The target is a bacterial acetyltransferase.

Target sequence: MRVWKMDIGEGAIISRSAKLDKTNPRGIHIGKYSVVAFGAAILTHDWVNDRNRDVRIGDNCFIGAHAIILPGVTIGDNCIVSAASVVARDIPAGSLVAGNPARVVESNVKTTHYGIRVRERIEPPESHYVESRNPAEPRQR

Starting binder sequence: NFKEDLLELFRKYKGKFKKLPEKIRKEFEKVAEKYAEEAGGKLSEKEKEYVIDIADFIFEQGKDLGSEEDFEELVDMFVN

In silico complex, binder last:
């Protein structure tokens, strides 16, 4: 865990350019094997009411690039937040959401590690990376 | 290689994702299918399915990104 005072689950991936609210870092909770993509923002201070409000993101979620998660939101397990969405309300587990404000566009979504959508339950890979080089024809060296 | 092929598809179809979404999705899947076929026994059947799922996911999450830089960053999250 490289972000002190934040509750970051095992295997979670947080992009270096994600904006995690430093005014209330203890209010950020991210589940196992969830992803916060580049440019996404997780906000935990409600400036209108001048109160800290926790954000909770479940396991196996993908928070899309440039998405904004507003204070006090709970996102259940296995959710996909589409890029540039603004999440102002709690999201049930297994949801695909999009828009500003974000709405559930599909329910009963199944994901594996890193919020990657799958049609049926499969075992998670040991690594989230796919090798880019052709594995059948390695370099001669 | 897999990453470079995905980046080439983004360059080829930048600005056209709304007009040809299903065609472009299939091209992303074909890149993954080619990689999985070339891997042969070096990847399990589940790993081959995962490669295709990754390409499909990168298409879905990347189609609305406005720059190659953002798209490459998305690919880098999953492709080594």
């Amino acid at each position: 865990m490289r972000v002190w005072k934040m509750d970051i689950g095992e295997g979670a991936i947080i992009s270096r350019s994600a904006k995690l609210d430093k005014t209330n870092p203890r209010g950020i909770h991210i589940g196992k094997y969830s992803v916060v993509a580049f440019g996404a923002a997780i906000l935990t201070h409600d400036w209108v009411n001048d109160r800290n409000r926790d954000v909770r993101i479940g396991d196996n979620c993908f928070i899309g690039a440039h998405a904004i998660i507003l204070p006090g939101v709970t996102i259940g397990d296995n959710c996909i937040v589409s890029a540039a969405s603004v999440v102002a309300r709690d999201i049930p587990a297994g949801s695909l959401v999009a828009g500003n404000p974000a709405r559930v566009v599909e329910s009963n979504v199944k994901t594996t590690h890193y919020g990657i959508r799958v049609r049926e339950r499969i075992e998670p890979p040991e690594s989230h990376y796919v090798e880019s080089r052709n594995p059948a024809e390695p370099r001669q060296r | 290689n897999f990453k470079e092929d995905l980046l080439e598809l983004f360059r080829k179809y930048k600005g056209k994702f709304k007009k040809l979404p299903e065609k472009i999705r299939k091209e992303f899947e074909k890149v993954a299918e080619k990689y999985a076929e070339e891997a042969g026994g070096k990847l399990s059947e589940k790993e081959k399915e995962y490669v295709i799922d990754i390409a499909d996911f990168i298409f879905e999450q990347g189609k609305d990104l406005g720059s190659e830089e953002d798209f490459e960053e998305l690919v880098d999250m999953f492709v080594n």

Every structure and effect on binding here is computed from a prediction of the interface, not measured.

## Step 1: Y50K and L74F

Q: How would you characterise the impact of Y50K with L74F on the bound state?

A: It is predicted to be greatly destabilised. Binder Tyr50 lies against target Ile116, Pro125 and Val130 and hydrogen-bonds to the His128 backbone, while binder Leu74 meets target Phe38. The variant has no reliable placement, and either change could be responsible.

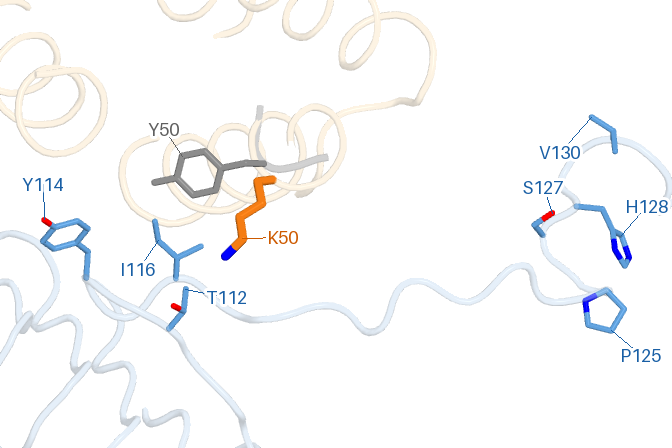
Y50K near target Ile116, Pro125 and Val130, with the old side chain gray, the new one orange and target residues blue. The close-ups each come from a single predicted structure, whose polar contacts are dashed; some don't hold up in repeat predictions, and the text doesn't count them.

## Step 2: F57K

Q: Does F57K damage binding?

A: It does; predicted binding suffers badly. Phe57, on the binder's third helix, rests against target Phe62, Ile80, Gly115 and Ile116. Lysine leaves the binding mode uncertain, perhaps because this largely nonpolar patch accommodates a charge poorly.

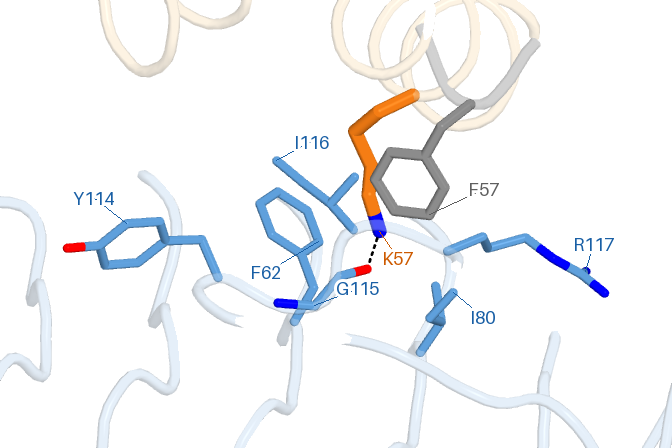
F57K beside target Phe62, Ile80 and Ile116.

## Step 3: D53H

Q: Would D53H improve, impair or maintain binding?

A: It likely impairs it severely. Binder Asp53 only grazes target Ile116, Arg117, Val118 and Ile122, yet histidine yields no dependable complex. Negative charge may matter near the target's arginines.

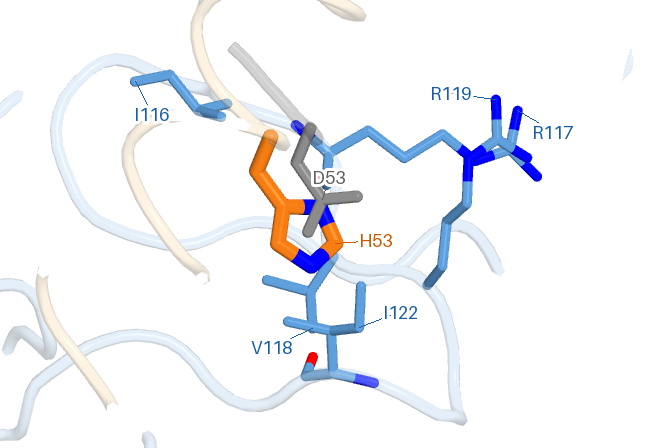
D53H near target Ile116, Arg117 and Val118.

## Step 4: F2L and N80Y

Q: What do F2L and N80Y do to the bound state?

A: They are predicted to destabilise it. Both binder positions keep their backbone hydrogen bonds, and Tyr80 adds contact with target Glu131. However, Leu2 lacks the phenylalanine's packing against target Val130 and Ser132, and binder Ile54 also leaves Val130, which may outweigh the gain.

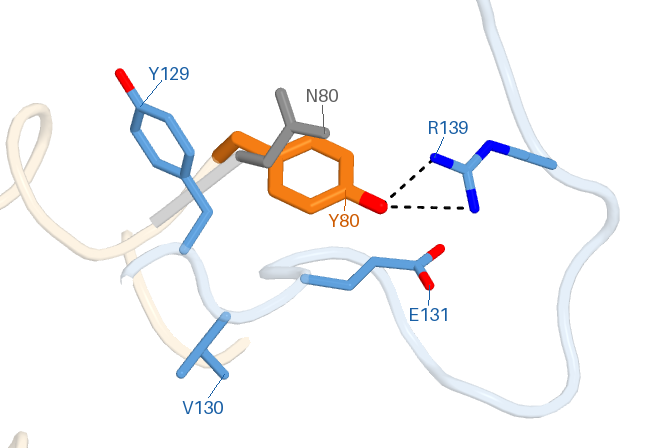
N80Y beside target Tyr129, Val130 and Glu131.

## Step 5: A39P and F57L

Q: Do A39P and F57L harm binding?

A: They do; predicted binding falls sharply, with no credible arrangement. Binder Ala39 touches target Pro135 from the second helix, which proline could distort. Leucine at 57 also reshapes the contact with target Phe62 and Ile116, so the cause is unresolved.

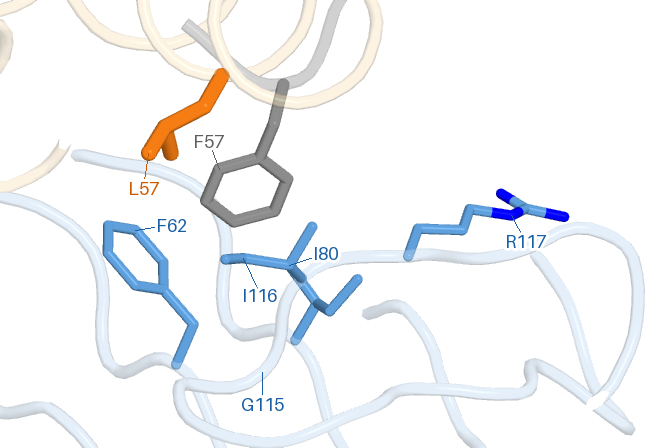
F57L, overlaid on the earlier pose, near target Phe62 and Ile116.

## Step 6: V79E

Q: Is V79E likely to improve, impair or maintain binding?

A: It likely impairs it. Binder Val79 touches target Ser132, whereas glutamate finds no lasting partner. The binder shifts, its Glu29 and Asp56 forming salt bridges with target Arg119, but its Asn1 loses target Ser132 and its Phe2 loses target Val130.

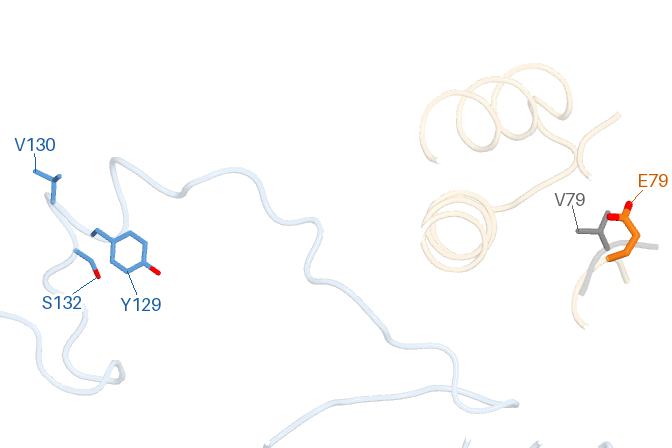
V79E near target Tyr129, Val130 and Ser132.

## Step 7: I54G

Q: How does I54G affect the bound state?

A: It is predicted to be strongly destabilised. Binder Ile54 nestles against target Ile116 and Val130, and with glycine no clear pose emerges. Removing the side chain probably costs hydrophobic contact and loosens the third helix.

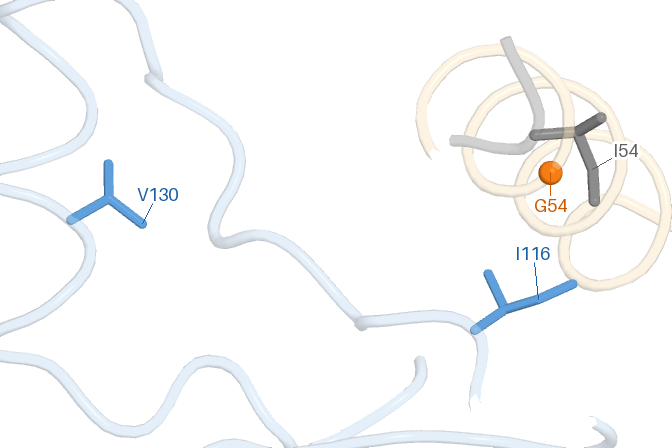
I54G beside target Ile116 and Val130.

## Step 8: N1M and Y35L

Q: Do N1M and Y35L damage binding?

A: They do; predicted binding suffers heavily. Binder Asn1 hydrogen-bonds to target Ser132, while binder Tyr35 contacts target Val130, Glu131 and Pro135 and bonds to the Glu131 backbone. Neither new side chain can replace those bonds, which may explain why the variant cannot be placed reliably.

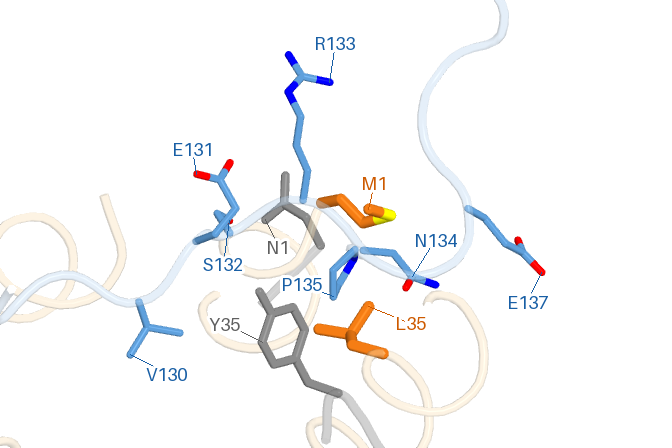
N1M and Y35L, overlaid on the earlier pose, near target Val130, Ser132 and Pro135.

## Step 9: L65S and V79T

Q: Would L65S with V79T improve, impair or maintain binding?

A: The pair likely impairs it greatly. Binder Leu65, in a loop, brushes target Phe38 and Ala65, and binder Val79 meets target Ser132. Both become polar and the pose becomes uncertain, though such light contacts hardly explain so large a loss.

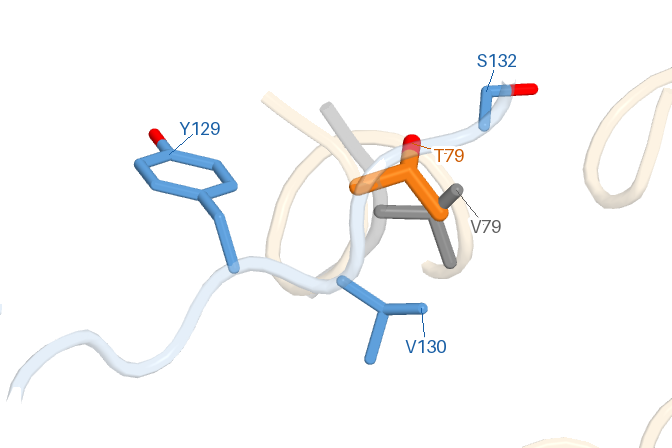
V79T, overlaid on the earlier pose, near target Val130 and Ser132.

## Step 10: F10Y

Q: What impact does F10Y have on the bound state?

A: It is predicted to be stabilised. Neither ring at this position in the binder's first helix steadily touches the target, so contacts do not explain the gain. F10Y enters the working design.

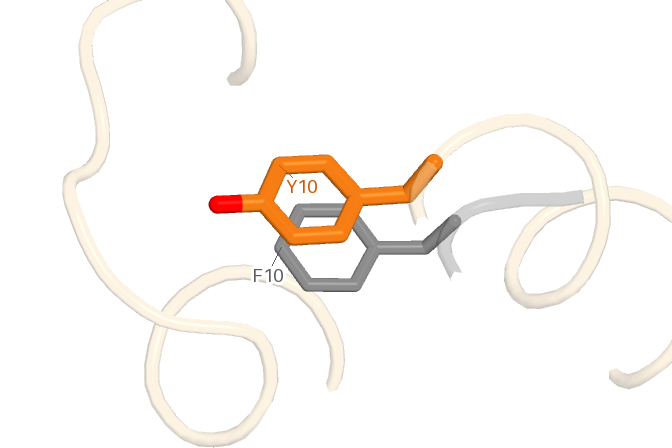
F10Y, with no target residue close enough to draw.

## Step 11: A39I

Q: Does A39I hurt binding?

A: It does; predicted binding weakens. Isoleucine loses the alanine's contact with target Pro135, and binder Asn1 and Phe2 lose their hydrogen bonds to target Ser132. Binder Asp53 gains a salt bridge with target Arg121, apparently too little compensation. A small residue may fit best at 39.

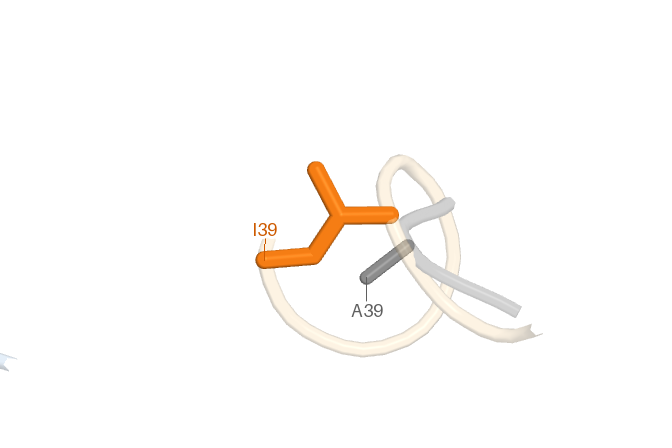
A39I, with the old binder overlaid on the new pose and no target residue nearby.

## Step 12: L65A and N80F

Q: Should L65A with N80F improve, impair or maintain binding?

A: The pair likely impairs it severely, leaving no trustworthy pose. Binder Leu65 skims target Phe38, Ala65 and Ala83; binder Asn80 rests on target Tyr129 and pairs its backbone with Val130 and Ser132. Both positions have featured in earlier setbacks, but neither is tested alone.

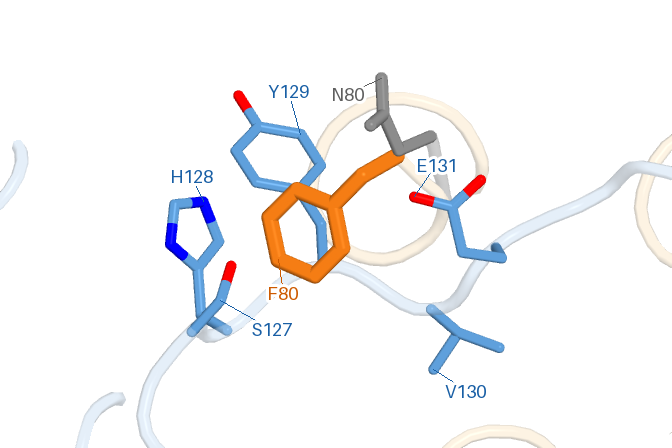
N80F, overlaid on the earlier pose, near target Tyr129 and Val130.

## Step 13: E73L

Q: How does the bound state respond to E73L?

A: It is predicted to be greatly destabilised. Glu73, on the binder's fourth helix, leans on target Phe38. Leucine might seem a natural partner for that ring, yet no settled complex results, and the contacts do not reveal why.

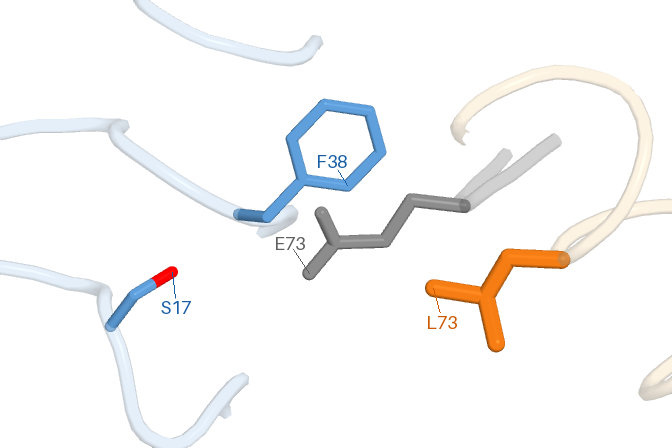
E73L, overlaid on the earlier pose, near target Ser17 and Phe38.

## Step 14: K42E

Q: Does K42E damage binding?

A: It does; predicted binding drops steeply. The binder's loop residue Lys42 touches target Pro135 and hydrogen-bonds to its backbone, a bond glutamate cannot donate. That contact disappears and the binder moves, gaining the salt bridge from Asp53 to target Arg121 but losing contacts with target Val130 and Ser132.

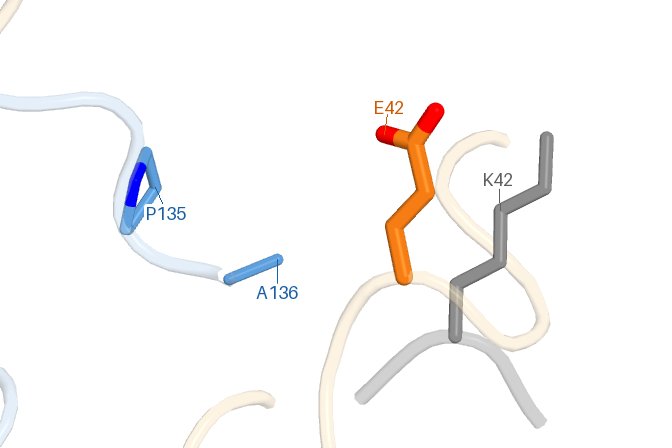
K42E near target Pro135 and Ala136.

## Step 15: D64L and M77L

Q: Would D64L with M77L improve, impair or maintain binding?

A: The pair likely improves it. Binder Asp64 has no steady partner, whereas Leu64 reaches target Ser82 and Ala83. Binder Leu77 trades the methionine's contacts with target Ala37, Phe38 and His128 for Phe62, and binder Tyr50 loses its bond to His128. The new nonpolar packing plausibly helps, though the credit cannot be divided. Both changes join the working design.

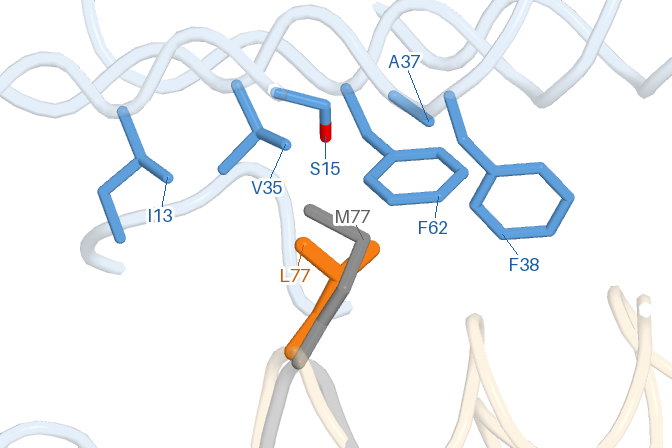
M77L near target Ala37, Phe38 and Phe62.

## Step 16: F57Q

Q: What does F57Q do to the bound state?

A: It is predicted to stabilise it. Glutamine gives up the ring's packing and hydrogen-bonds to the backbone of target Gly115 and Arg117. The binder shifts, and its Gln61 gains contact with target Ser82 and a bond to the Ala83 backbone. Binder Ile54 leaves target Ile116, and binder Arg25 comes near the like-charged target Arg119.

Unlike lysine, a neutral amide can both donate and accept hydrogen bonds, which may suit this strand, although the surrounding binder has also changed since step 2. The working design keeps F57Q.

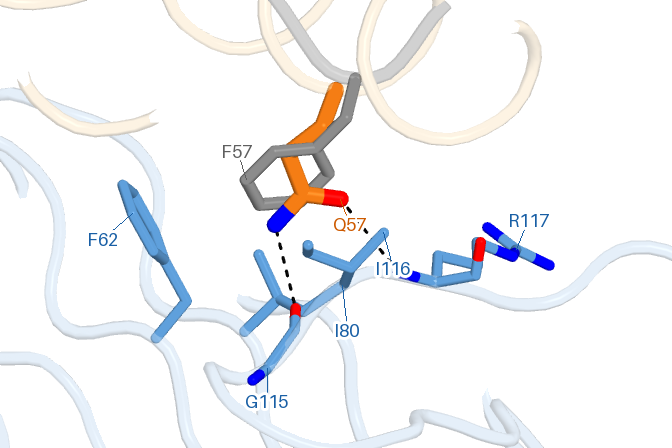
F57Q beside target Gly115, Ile116 and Arg117.

## Step 17: K14R

Q: Does K14R harm binding?

A: It does; predicted binding suffers badly, and the pose becomes uncertain. Lys14 sits in a binder loop without steady target contact, and arginine preserves its charge, so the interface offers no explanation.

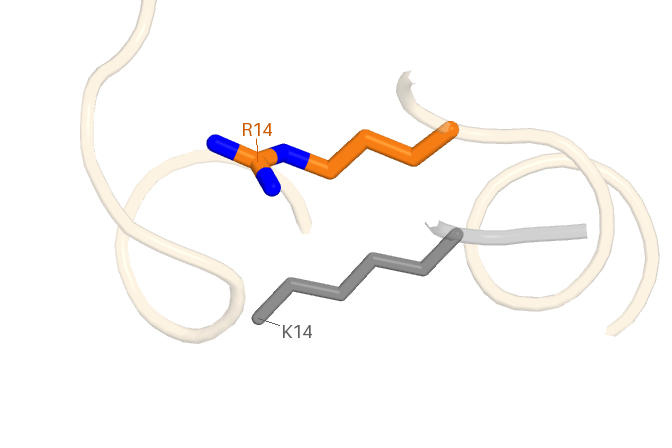
K14R, overlaid on the earlier pose, with no target residue nearby.

## What the target wants

The best design comes from step 16. It carries F10Y, F57Q, D64L and M77L and is predicted to bind far better than the starting binder.

Final sequence: NFKEDLLELYRKYKGKFKKLPEKIRKEFEKVAEKYAEEAGGKLSEKEKEYVIDIADQIFEQGKLLGSEEDFEELVDLFVN

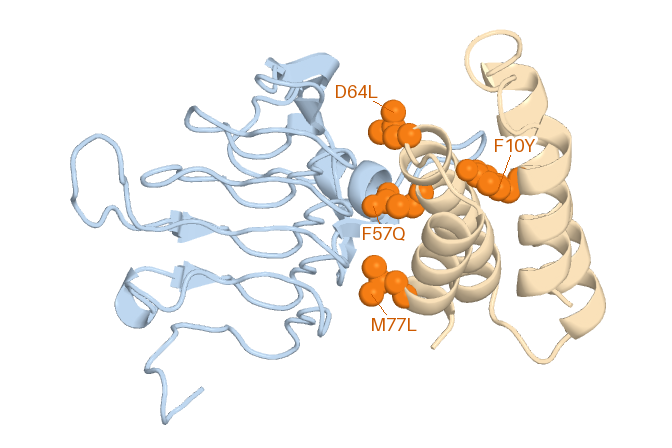
The final complex, with the target pale blue, the binder pale orange and changed side chains as orange spheres.

The predictions favor an interface carried by the binder's third and fourth helices; the early contacts with target residues 128 to 135 are absent from the final model. Hydrophobic binder residues cover the target's nonpolar surface: Tyr50 and Phe78 on Ile116, Leu77 and Phe78 on Phe62, Leu74 on Phe38, and Leu64 on Ser82 and Ala83.

Neutral amides at binder positions 57 and 61 bond to the target's backbone. Acidic side chains suit binder positions 53 and 60, which pair with target Arg121 and Arg119, and position 70, which bonds to target His66.

The predictions argue against lysine at binder position 57, histidine at 53, glycine at 54 and leucine at 73. In the earlier pose, they also disfavor isoleucine at 39 and glutamate at 42 or 79. Even a conservative change away from the interface, such as K14R, can carry a large predicted cost.